The binder covered a surface of a NIPSNAP family containing protein from Pseudomonadota where a helix lies beside an exposed β-strand. The helix offered a mix of hydrophobic and charged side chains, and the strand offered backbone groups for hydrogen bonding.

Target sequence: MIYELRTYRAVPGRLPDVTARLRERILPIWARLGIRQSGFWTTLIGESDAHLIFMLAWDSLAEREVKWQAFLDDPEWHQVRIDTESNGPIIANITNELLVPTDFSALK

Starting minibinder, 84 residues: SGELLEELRIPLDEDEDYFLEVEVFDAEAYDYNGEPLVLVEFQVVNERGMPLVQNHFEVSESFADAFIESLVEQGKRLAARVKQ

The two are predicted to dock like this:
Amino acid sequence: MIYELRTYRAVPGRLPDVTARLRERILPIWARLGIRQSGFWTTLIGESDAHLIFMLAWDSLAEREVKWQAFLDDPEWHQVRIDTESNGPIIANITNELLVPTDFSALK
Amino acid sequence: SGELLEELRIPLDEDEDYFLEVEVFDAEAYDYNGEPLVLVEFQVVNERGMPLVQNHFEVSESFADAFIESLVEQGKRLAARVKQ
């Protein structure tokens, strides 16, 4: 199992739009494509209060390559981006890490 | 961040299915010891341009080459693992 930690850094004042897009529009697309999430967090105390942090789960990097490409190419996703970014982008920066659980991790 | 200082695109496998792309910017800052910092922005992409990894770090200017070499080695391991 491989986990992917993603950090969406929202444009100032736009974090509610980022979370709403994820909840209302993107999660149904990911469910259709078989893209599994393991949790979503916002920052209580940390680098910024404008971040959405979340974890995806992959059986393999090969699965990720197929399914993430399918998401990036998905026409419904393209329409969602047009709809939700009509007043400009809502995410300023995205970073990720691909993680392998240790043998003592509760999630393996 | 400041001026673009360096830009690299490095194949990570013999078939050239994966690449490390790096941009190095002047961070316009100094570390605790007064050494200049650079911002290293990087991604690992497949041949279609899909990112596998994208991230950035500020590092001392004197460490940047070693850091980029570490990214290349990590990227090669990533590319090998995707193909397994």
């Amino acid at each position: 199992m491989i986990y992917e930690l993603r950090t969406y850094r929202a444009v100032p004042g736009r974090l509610p739009d980022v979370t709403a897009r994820l909840r209302e529009r993107i999660l149904p697309i990911w469910a259709r494509l078989g893209i599994r999430q393991s949790g979503f967090w916002t920052t209580l105390i940390g680098e910024s209060d404008a971040h959405l942090i979340f974890m995806l789960a992959w059986d393999s990097l090969a699965e990720r390559e197929v399914k993430w490409q399918a998401f990036l190419d998905d026409p419904e996703w393209h329409q969602v981006r047009i709809d939700t970014e009509s007043n400009g982008p809502i995410i300023a920066n995205i970073t990720n890490e691909l993680l392998v659980p240790t043998d003592f991790s509760a999630l393996k | 961040s400041g001026e673009l200082l360096e830009e690299l695109r490095i194949p990570l496998d013999e078939d050239e299915d994966y690449f490390l792309e790096v941009e190095v910017f002047d961070a316009e800052a100094y570390d605790y010891n007064g050494e200049p910092l650079v911002l290293v922005e990087f991604q690992v992409v497949n041949e279609r341009g899909m990112p596998l990894v994208q991230n950035h770090f500020e590092v001392s200017e004197s460490f940047a080459d070693a850091f980029i070499e570490s990214l290349v080695e990590q990227g090669k391991r990533l590319a090998a693992r995707v193909k397994q």

All structures and binding effects described here were computed, and nothing was measured.

In the starting design, the binder's fourth strand ran along the target strand. Its Leu52 and Gln54 made backbone hydrogen bonds to target Asn96, while Val53, Gln54 and Asn55 rested on target Leu98, Ile94 and Thr95, respectively. In the preceding binder loop, Arg48, Met50 and Pro51 met the target helix. Binder Tyr18 and Asn46 hydrogen-bonded to target Glu65, and Leu78, Arg81 and Val82 of the binder's helix gathered around target Leu61. Each mutant was made from the current lead, meaning the best design so far, and compared with it.

## Mutant 1: position 63

Changing phenylalanine 63 to aspartate left the ranking about the same, and the starting design remained the current lead. Neither residue made a lasting contact with the target from this site in the binder's helix, which may explain why swapping a ring for a charge mattered so little.

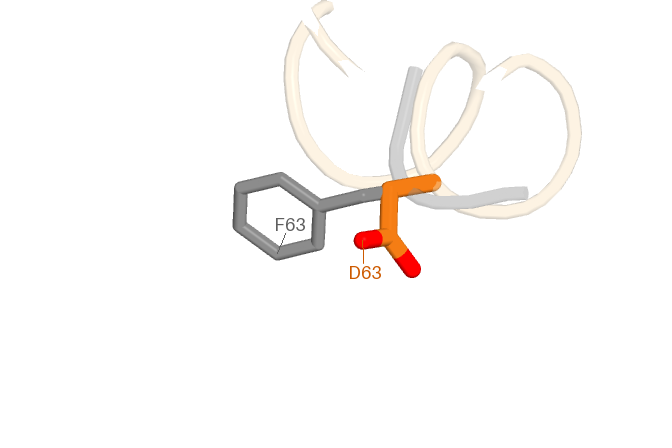
Phenylalanine 63 to aspartate, with the old side chain gray and the new one orange; target residues, blue in close-ups, are too distant to appear here. The close-ups each come from a single predicted structure, whose polar contacts are dashed; the discussion ignores those that don't recur across predictions.

## Mutant 2: positions 48 and 53

Arginine 48 to glutamine, with valine 53 to arginine, was predicted to impair binding and was not kept. Binder Arg48 had lain against target Gln69 and formed a salt bridge with Asp73, whereas neutral glutamine only grazed Gln69. On the binder's strand, Arg53 gave up valine's hydrophobic contact with target Leu98 and scarcely reached Asn96. Either loss could have been responsible.

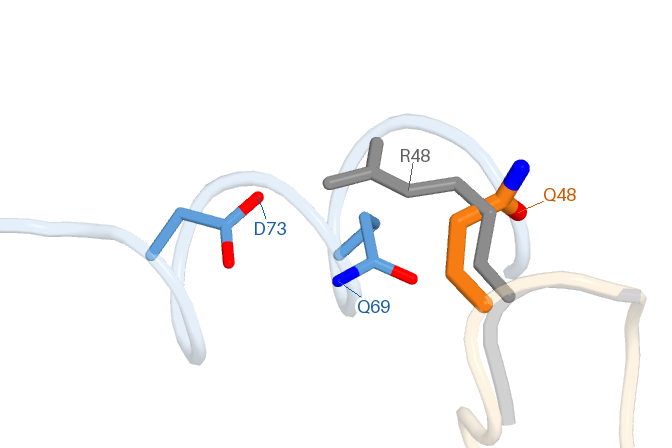
Arginine 48 to glutamine, beside target Gln69 and Asp73.

## Mutant 3: positions 55 and 82

The mutant combining asparagine 55 to valine and valine 82 to isoleucine ranked far worse and was dropped. In the current lead, Asn55 sat against target Thr95 and Val82 against target Leu61. One mutation removed a polar amide and the other added bulk, but the mutant could not be placed reliably on the target, leaving the cause open.

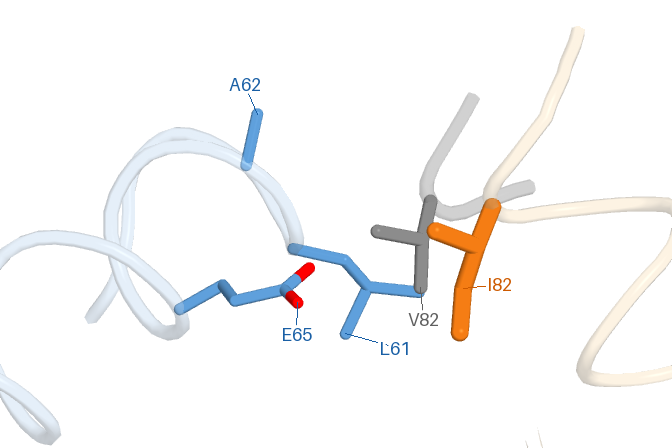
Valine 82 to isoleucine, near target Leu61, Ala62 and Glu65.

## Mutant 4: positions 53 and 82

Valine 53 to serine, paired with valine 82 to isoleucine, was predicted to impair binding severely, so neither was retained. No dependable model of the complex emerged. Small, polar serine would probably cover target Leu98 poorly, although Ile82, shared with the previous mutant, could also have fitted badly beside target Leu61.

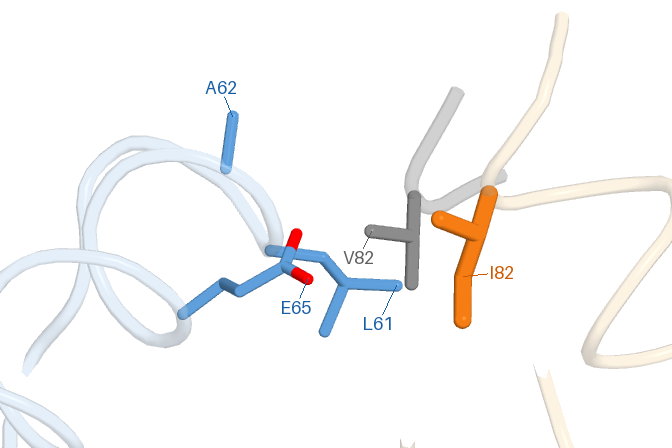
Valine 82 to isoleucine, with target Leu61, Ala62 and Glu65.

## Mutant 5: positions 50 and 54

With methionine 50 to leucine and glutamine 54 to lysine, the design ranked worse and was set aside. Binder Met50 had stretched across target Glu65, Trp68, Gln69 and Leu72. The shorter, branched leucine reached only Gln69, and nearby binder Arg48 lost its hold on target Gln69 and Asp73.

Binder Lys54 preserved the backbone bonds to target Asn96 but not the packing against Ile94. A new hydrogen bond from binder Asn55 to the Asn96 backbone apparently did not make up for these losses.

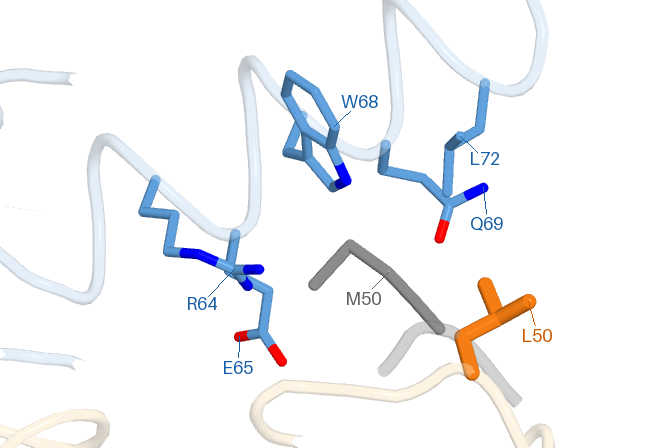
Methionine 50 to leucine, among target Arg64, Glu65, Trp68, Gln69 and Leu72.

## Mutant 6: positions 54 and 82

Glutamine 54 to glutamate and valine 82 to leucine together ranked far worse, and the current lead stood. The mutant's position on the target was too uncertain to read contacts from. Glutamate put a charge where glutamine had met hydrophobic target Ile94, and leucine reshaped the side chain facing target Leu61; either might have been costly.

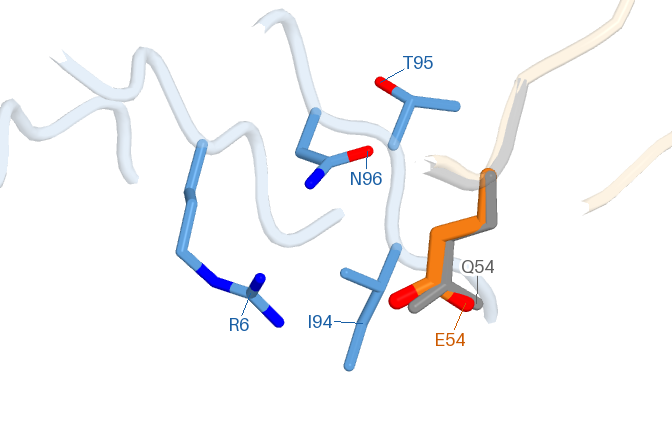
Glutamine 54 to glutamate, near target Arg6, Ile94, Thr95 and Asn96.

## Mutant 7: positions 48 and 56

Arginine 48 to histidine, with histidine 56 to glutamine, left predicted binding essentially unchanged and was not carried forward. Binder His48 lost the salt bridge to target Asp73 and only brushed Gln69, while Gln56, like the histidine before it, hardly met the target. Binder Gln54 gained a hydrogen bond to the backbone of target Ile94. The salt bridge thus seemed dispensable here, perhaps because the new bond compensated.

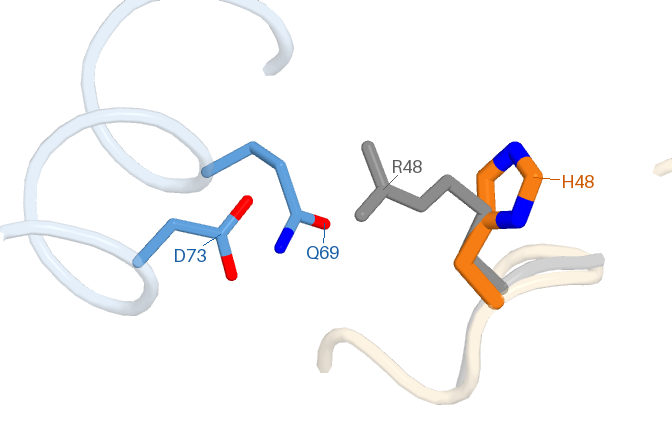
Arginine 48 to histidine, beside target Gln69 and Asp73.

## Mutant 8: position 50

On its own, methionine 50 to tyrosine was predicted to impair binding, so methionine stayed. Tyrosine lay against target Gln69, Leu72 and Asp73 and hydrogen-bonded to Asp73, but it no longer covered Glu65 or Trp68. Binder Arg48 also lost its packing against target Gln69, while binder Asn55 gained a bond to the backbone of target Asn96. A flexible chain that followed the helix surface seemed to be worth more than the added hydrogen bonds.

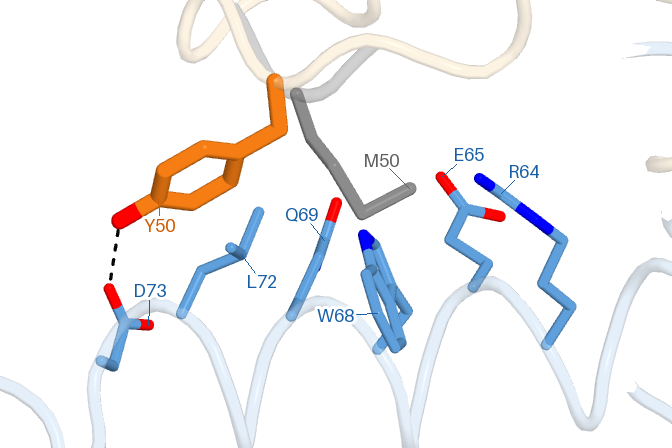
Methionine 50 to tyrosine, with target Glu65, Trp68, Gln69, Leu72 and Asp73.

## Mutant 9: positions 18 and 52

Tyrosine 18 to arginine plus leucine 52 to proline ranked far worse and was discarded. No trustworthy binding arrangement was found. Binder Tyr18 had both leaned on target Glu65 and hydrogen-bonded to it, a geometry arginine might not reproduce despite its complementary charge. Proline lacks a backbone NH and tends to distort strands, so it may have disturbed the pairing near target Asn96.

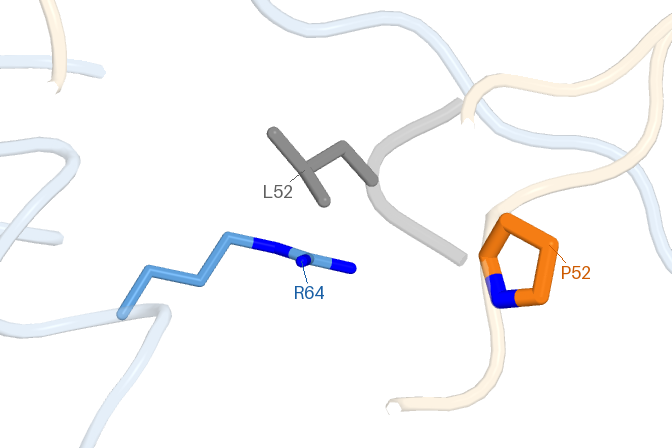
Leucine 52 to proline near target Arg64, with the mutant laid onto the earlier design's pose.

## Mutant 10: positions 18 and 48

Combining tyrosine 18 to phenylalanine with arginine 48 to methionine was predicted to impair binding greatly, and the pair was rejected. It removed both the hydroxyl that bonded to target Glu65 and the charge that paired with target Asp73. Losing these polar anchors together was a plausible cause, though the modelled complex was too uncertain to confirm it.

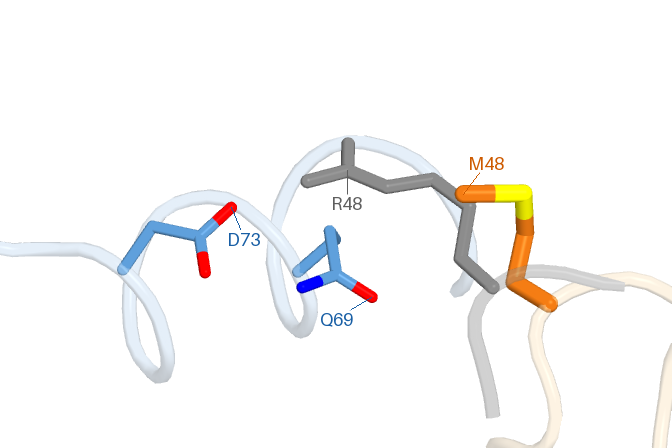
Arginine 48 to methionine, beside target Gln69 and Asp73.

## Mutant 11: positions 48 and 53

Arginine 48 to histidine, this time with valine 53 to serine, ranked far worse and was not kept. The binder had no well-defined placement. Since His48 had been tolerated in mutant 7, suspicion fell on Ser53 and the loss of hydrophobic cover for target Leu98, although serine was not tested alone.

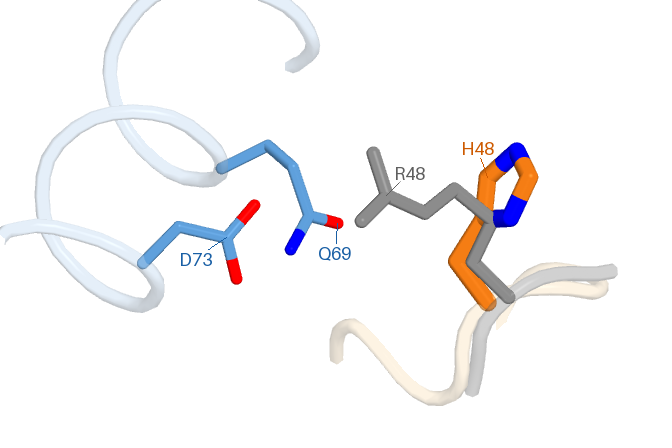
Arginine 48 to histidine, with target Gln69 and Asp73.

## Mutant 12: positions 48 and 50

The loop mutations arginine 48 to isoleucine and methionine 50 to leucine were predicted to impair binding, leaving the current lead in place. Binder Ile48 could form no salt bridge and only skimmed target Gln69. Binder Leu50 touched target Glu65 and Gln69 but again missed Trp68 and Leu72, suggesting that leucine lacked the necessary reach. Binder Gln54 also slipped off target Ile94.

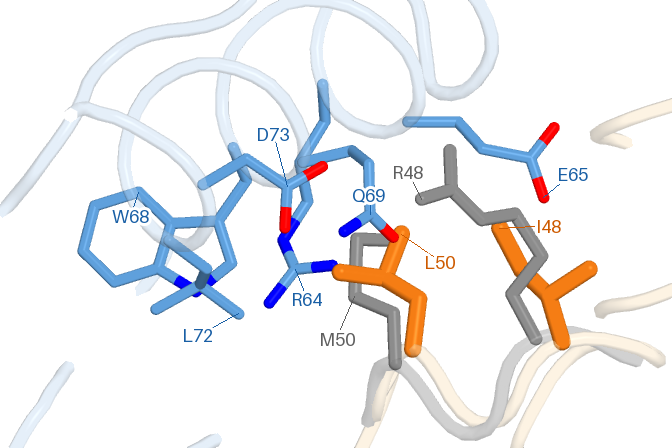
Methionine 50 to leucine and arginine 48 to isoleucine, facing target Glu65, Trp68, Gln69, Leu72 and Asp73.

## Mutant 13: positions 56 and 82

Histidine 56 to glycine with valine 82 to phenylalanine ranked worse and was dropped. Glycine gave up histidine's faint contacts with target Arg9, Asn93 and Thr95, and binder Gln54 lost its packing against target Ile94. Binder Phe82 still met target Leu61. Glycine may have loosened the strand, or the larger ring may have fitted less well.

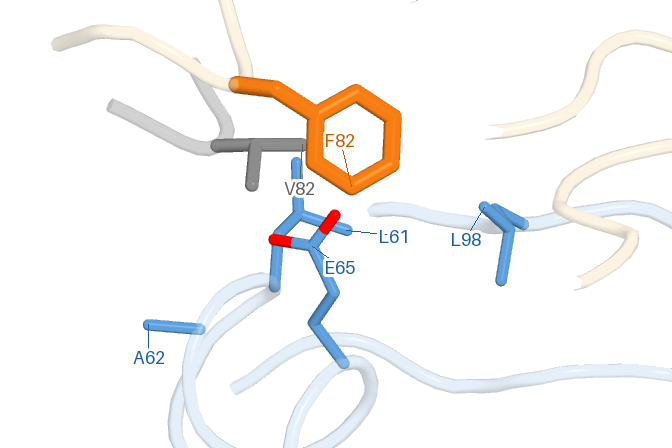
Valine 82 to phenylalanine, near target Leu61, Ala62, Glu65 and Leu98.

## Mutant 14: positions 48 and 78

For arginine 48 to isoleucine and leucine 78 to phenylalanine, the prediction was sharply impaired binding, and neither was adopted. The new contacts could not be established. Besides the loss of the charge facing target Asp73, a rigid ring at binder position 78 might have crowded target Leu61, against which leucine had rested.

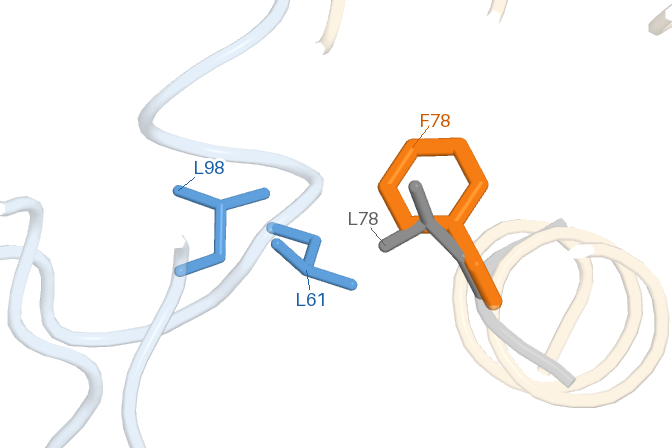
Leucine 78 to phenylalanine, near target Leu61 and Leu98.

## Mutant 15: position 52

The single mutation leucine 52 to phenylalanine was predicted to improve binding, and this mutant became the current lead. Binder Phe52 kept the backbone hydrogen bond to target Asn96 and added packing against Glu65, so one residue now engaged both the target's strand and its helix. The extra surface of the ring probably outweighed the contact that binder Gln54 lost with target Ile94.

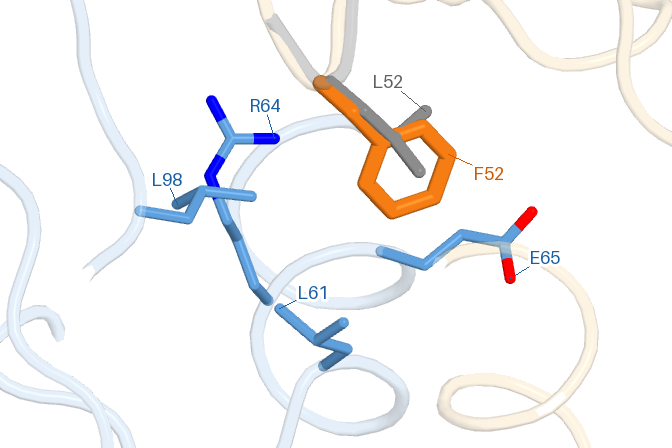
Leucine 52 to phenylalanine, among target Leu61, Arg64, Glu65 and Leu98.

## Mutant 16: position 82

Valine 82 to alanine ranked about level with the current lead, so valine was retained. Alanine still reached target Leu61, and binder Leu78 regained contact with that same residue. Valine's extra bulk appeared unnecessary at this end of the binder's helix.

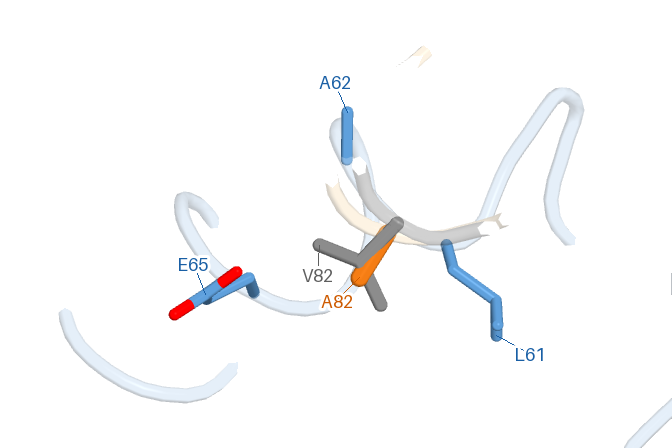
Valine 82 to alanine, near target Leu61, Ala62 and Glu65.

## Mutant 17: positions 56 and 81

Histidine 56 to phenylalanine and arginine 81 to methionine together ranked better, and both joined Phe52 in the current lead. Binder Phe56 settled against target Thr95, which histidine had only grazed. Binder Met81 kept arginine's contact with target Leu61 without the charge, and binder Leu78 came back against Leu61 too. Better nonpolar packing at either site could have accounted for the gain.

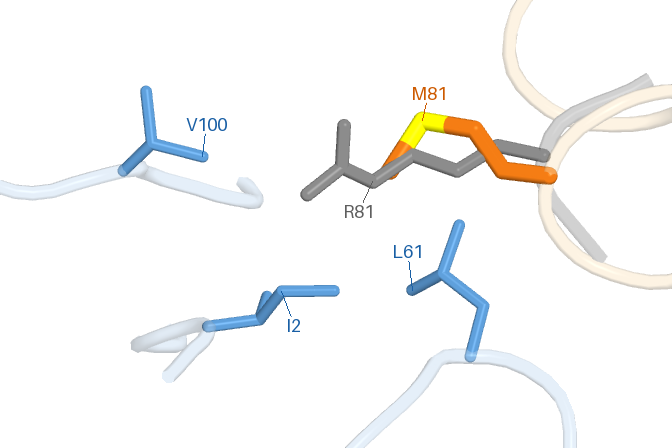
Arginine 81 to methionine, near target Ile2, Leu61 and Val100.

## Mutant 18: positions 15 and 57

Aspartate 15 to glutamate, with phenylalanine 57 to lysine, was predicted to improve binding, and both entered the current lead. Position 15 lay in a binder loop and position 57 on its fourth strand. Neither touched the target consistently before or after, so the contacts did not explain the result.

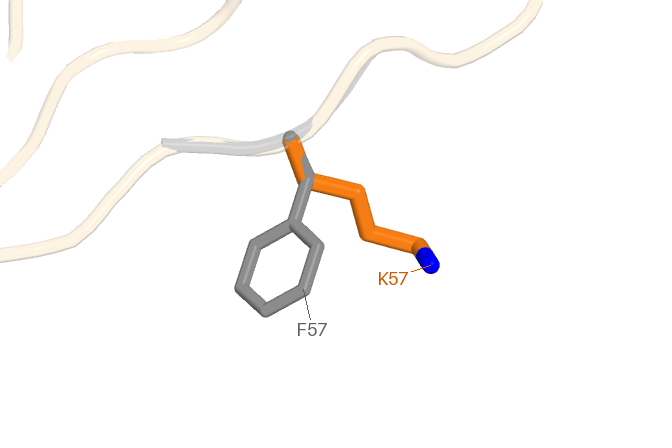
Phenylalanine 57 to lysine, with no target residue near enough to be drawn.

## Mutant 19: positions 54 and 81

Glutamine 54 to glutamate plus methionine 81 to tyrosine ranked far worse and was not kept. Binder Glu54 held its backbone bonds to target Asn96 and gained a salt bridge with target Arg6, while binder Tyr81 touched target Ile2 as well as Leu61. However, binder Phe52 lost a backbone hydrogen bond to target Arg64.

These changes hardly explained so large a drop. Glu54 had also appeared in mutant 6, hinting that a partly buried charge cost more than a salt bridge repaid, but it was never isolated.

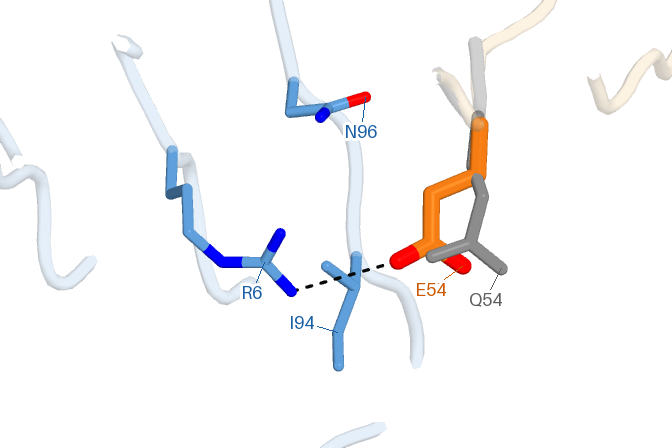
Glutamine 54 to glutamate, with target Arg6, Ile94 and Asn96.

## The final design

Mutant 18 was the best design overall and ranked far better than the start, with a confidently predicted interface. It carried leucine 52 to phenylalanine, histidine 56 to phenylalanine, arginine 81 to methionine, aspartate 15 to glutamate and phenylalanine 57 to lysine.

Final sequence: SGELLEELRIPLDEEEDYFLEVEVFDAEAYDYNGEPLVLVEFQVVNERGMPFVQNFKEVSESFADAFIESLVEQGKRLAAMVKQ

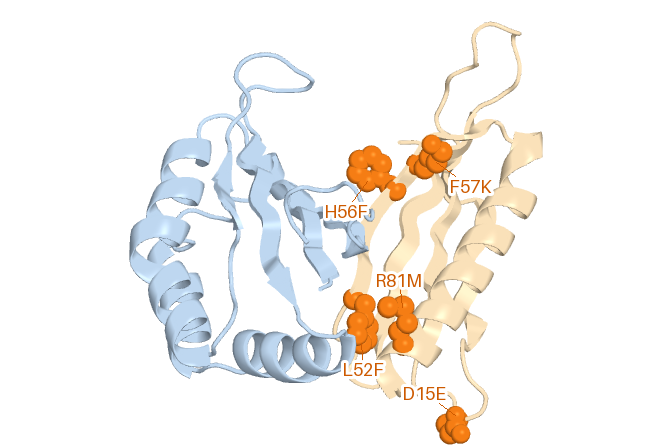
The whole final complex, with the target pale blue, the binder pale orange and the side chains that differ from the start as orange spheres.

## What this target wants from a binder

The predictions favored a binder strand bonded through its backbone to target Asn96, with hydrophobic packing around it. The clearest gain came from phenylalanine at binder position 52, against target Glu65. The favored strand also had Val53 on target Leu98, neutral Gln54, and Asn55 and Phe56 on target Thr95, though the evidence for these came from paired mutations. Binder Glu15 and Lys57 were favored as a pair, without an evident reason.

Along the target helix, the predictions favored flexible methionine at binder position 50, reaching target Trp68 and Leu72. The best design kept Tyr18 and Asn46 as hydrogen-bond partners for target Glu65, and Arg48 opposite target Asp73, although that salt bridge was once lost without penalty. Target Leu61 was suited by modest nonpolar side chains: binder Leu78, Met81, and valine or alanine at 82.

The predictions argued most directly against tyrosine at binder position 50. Judging from paired mutations, they also discouraged leucine at 50, proline at 52, polar residues at 53, charges at 54, replacement of Tyr18, aromatic rings at 78 or 81, and anything larger than valine at 82.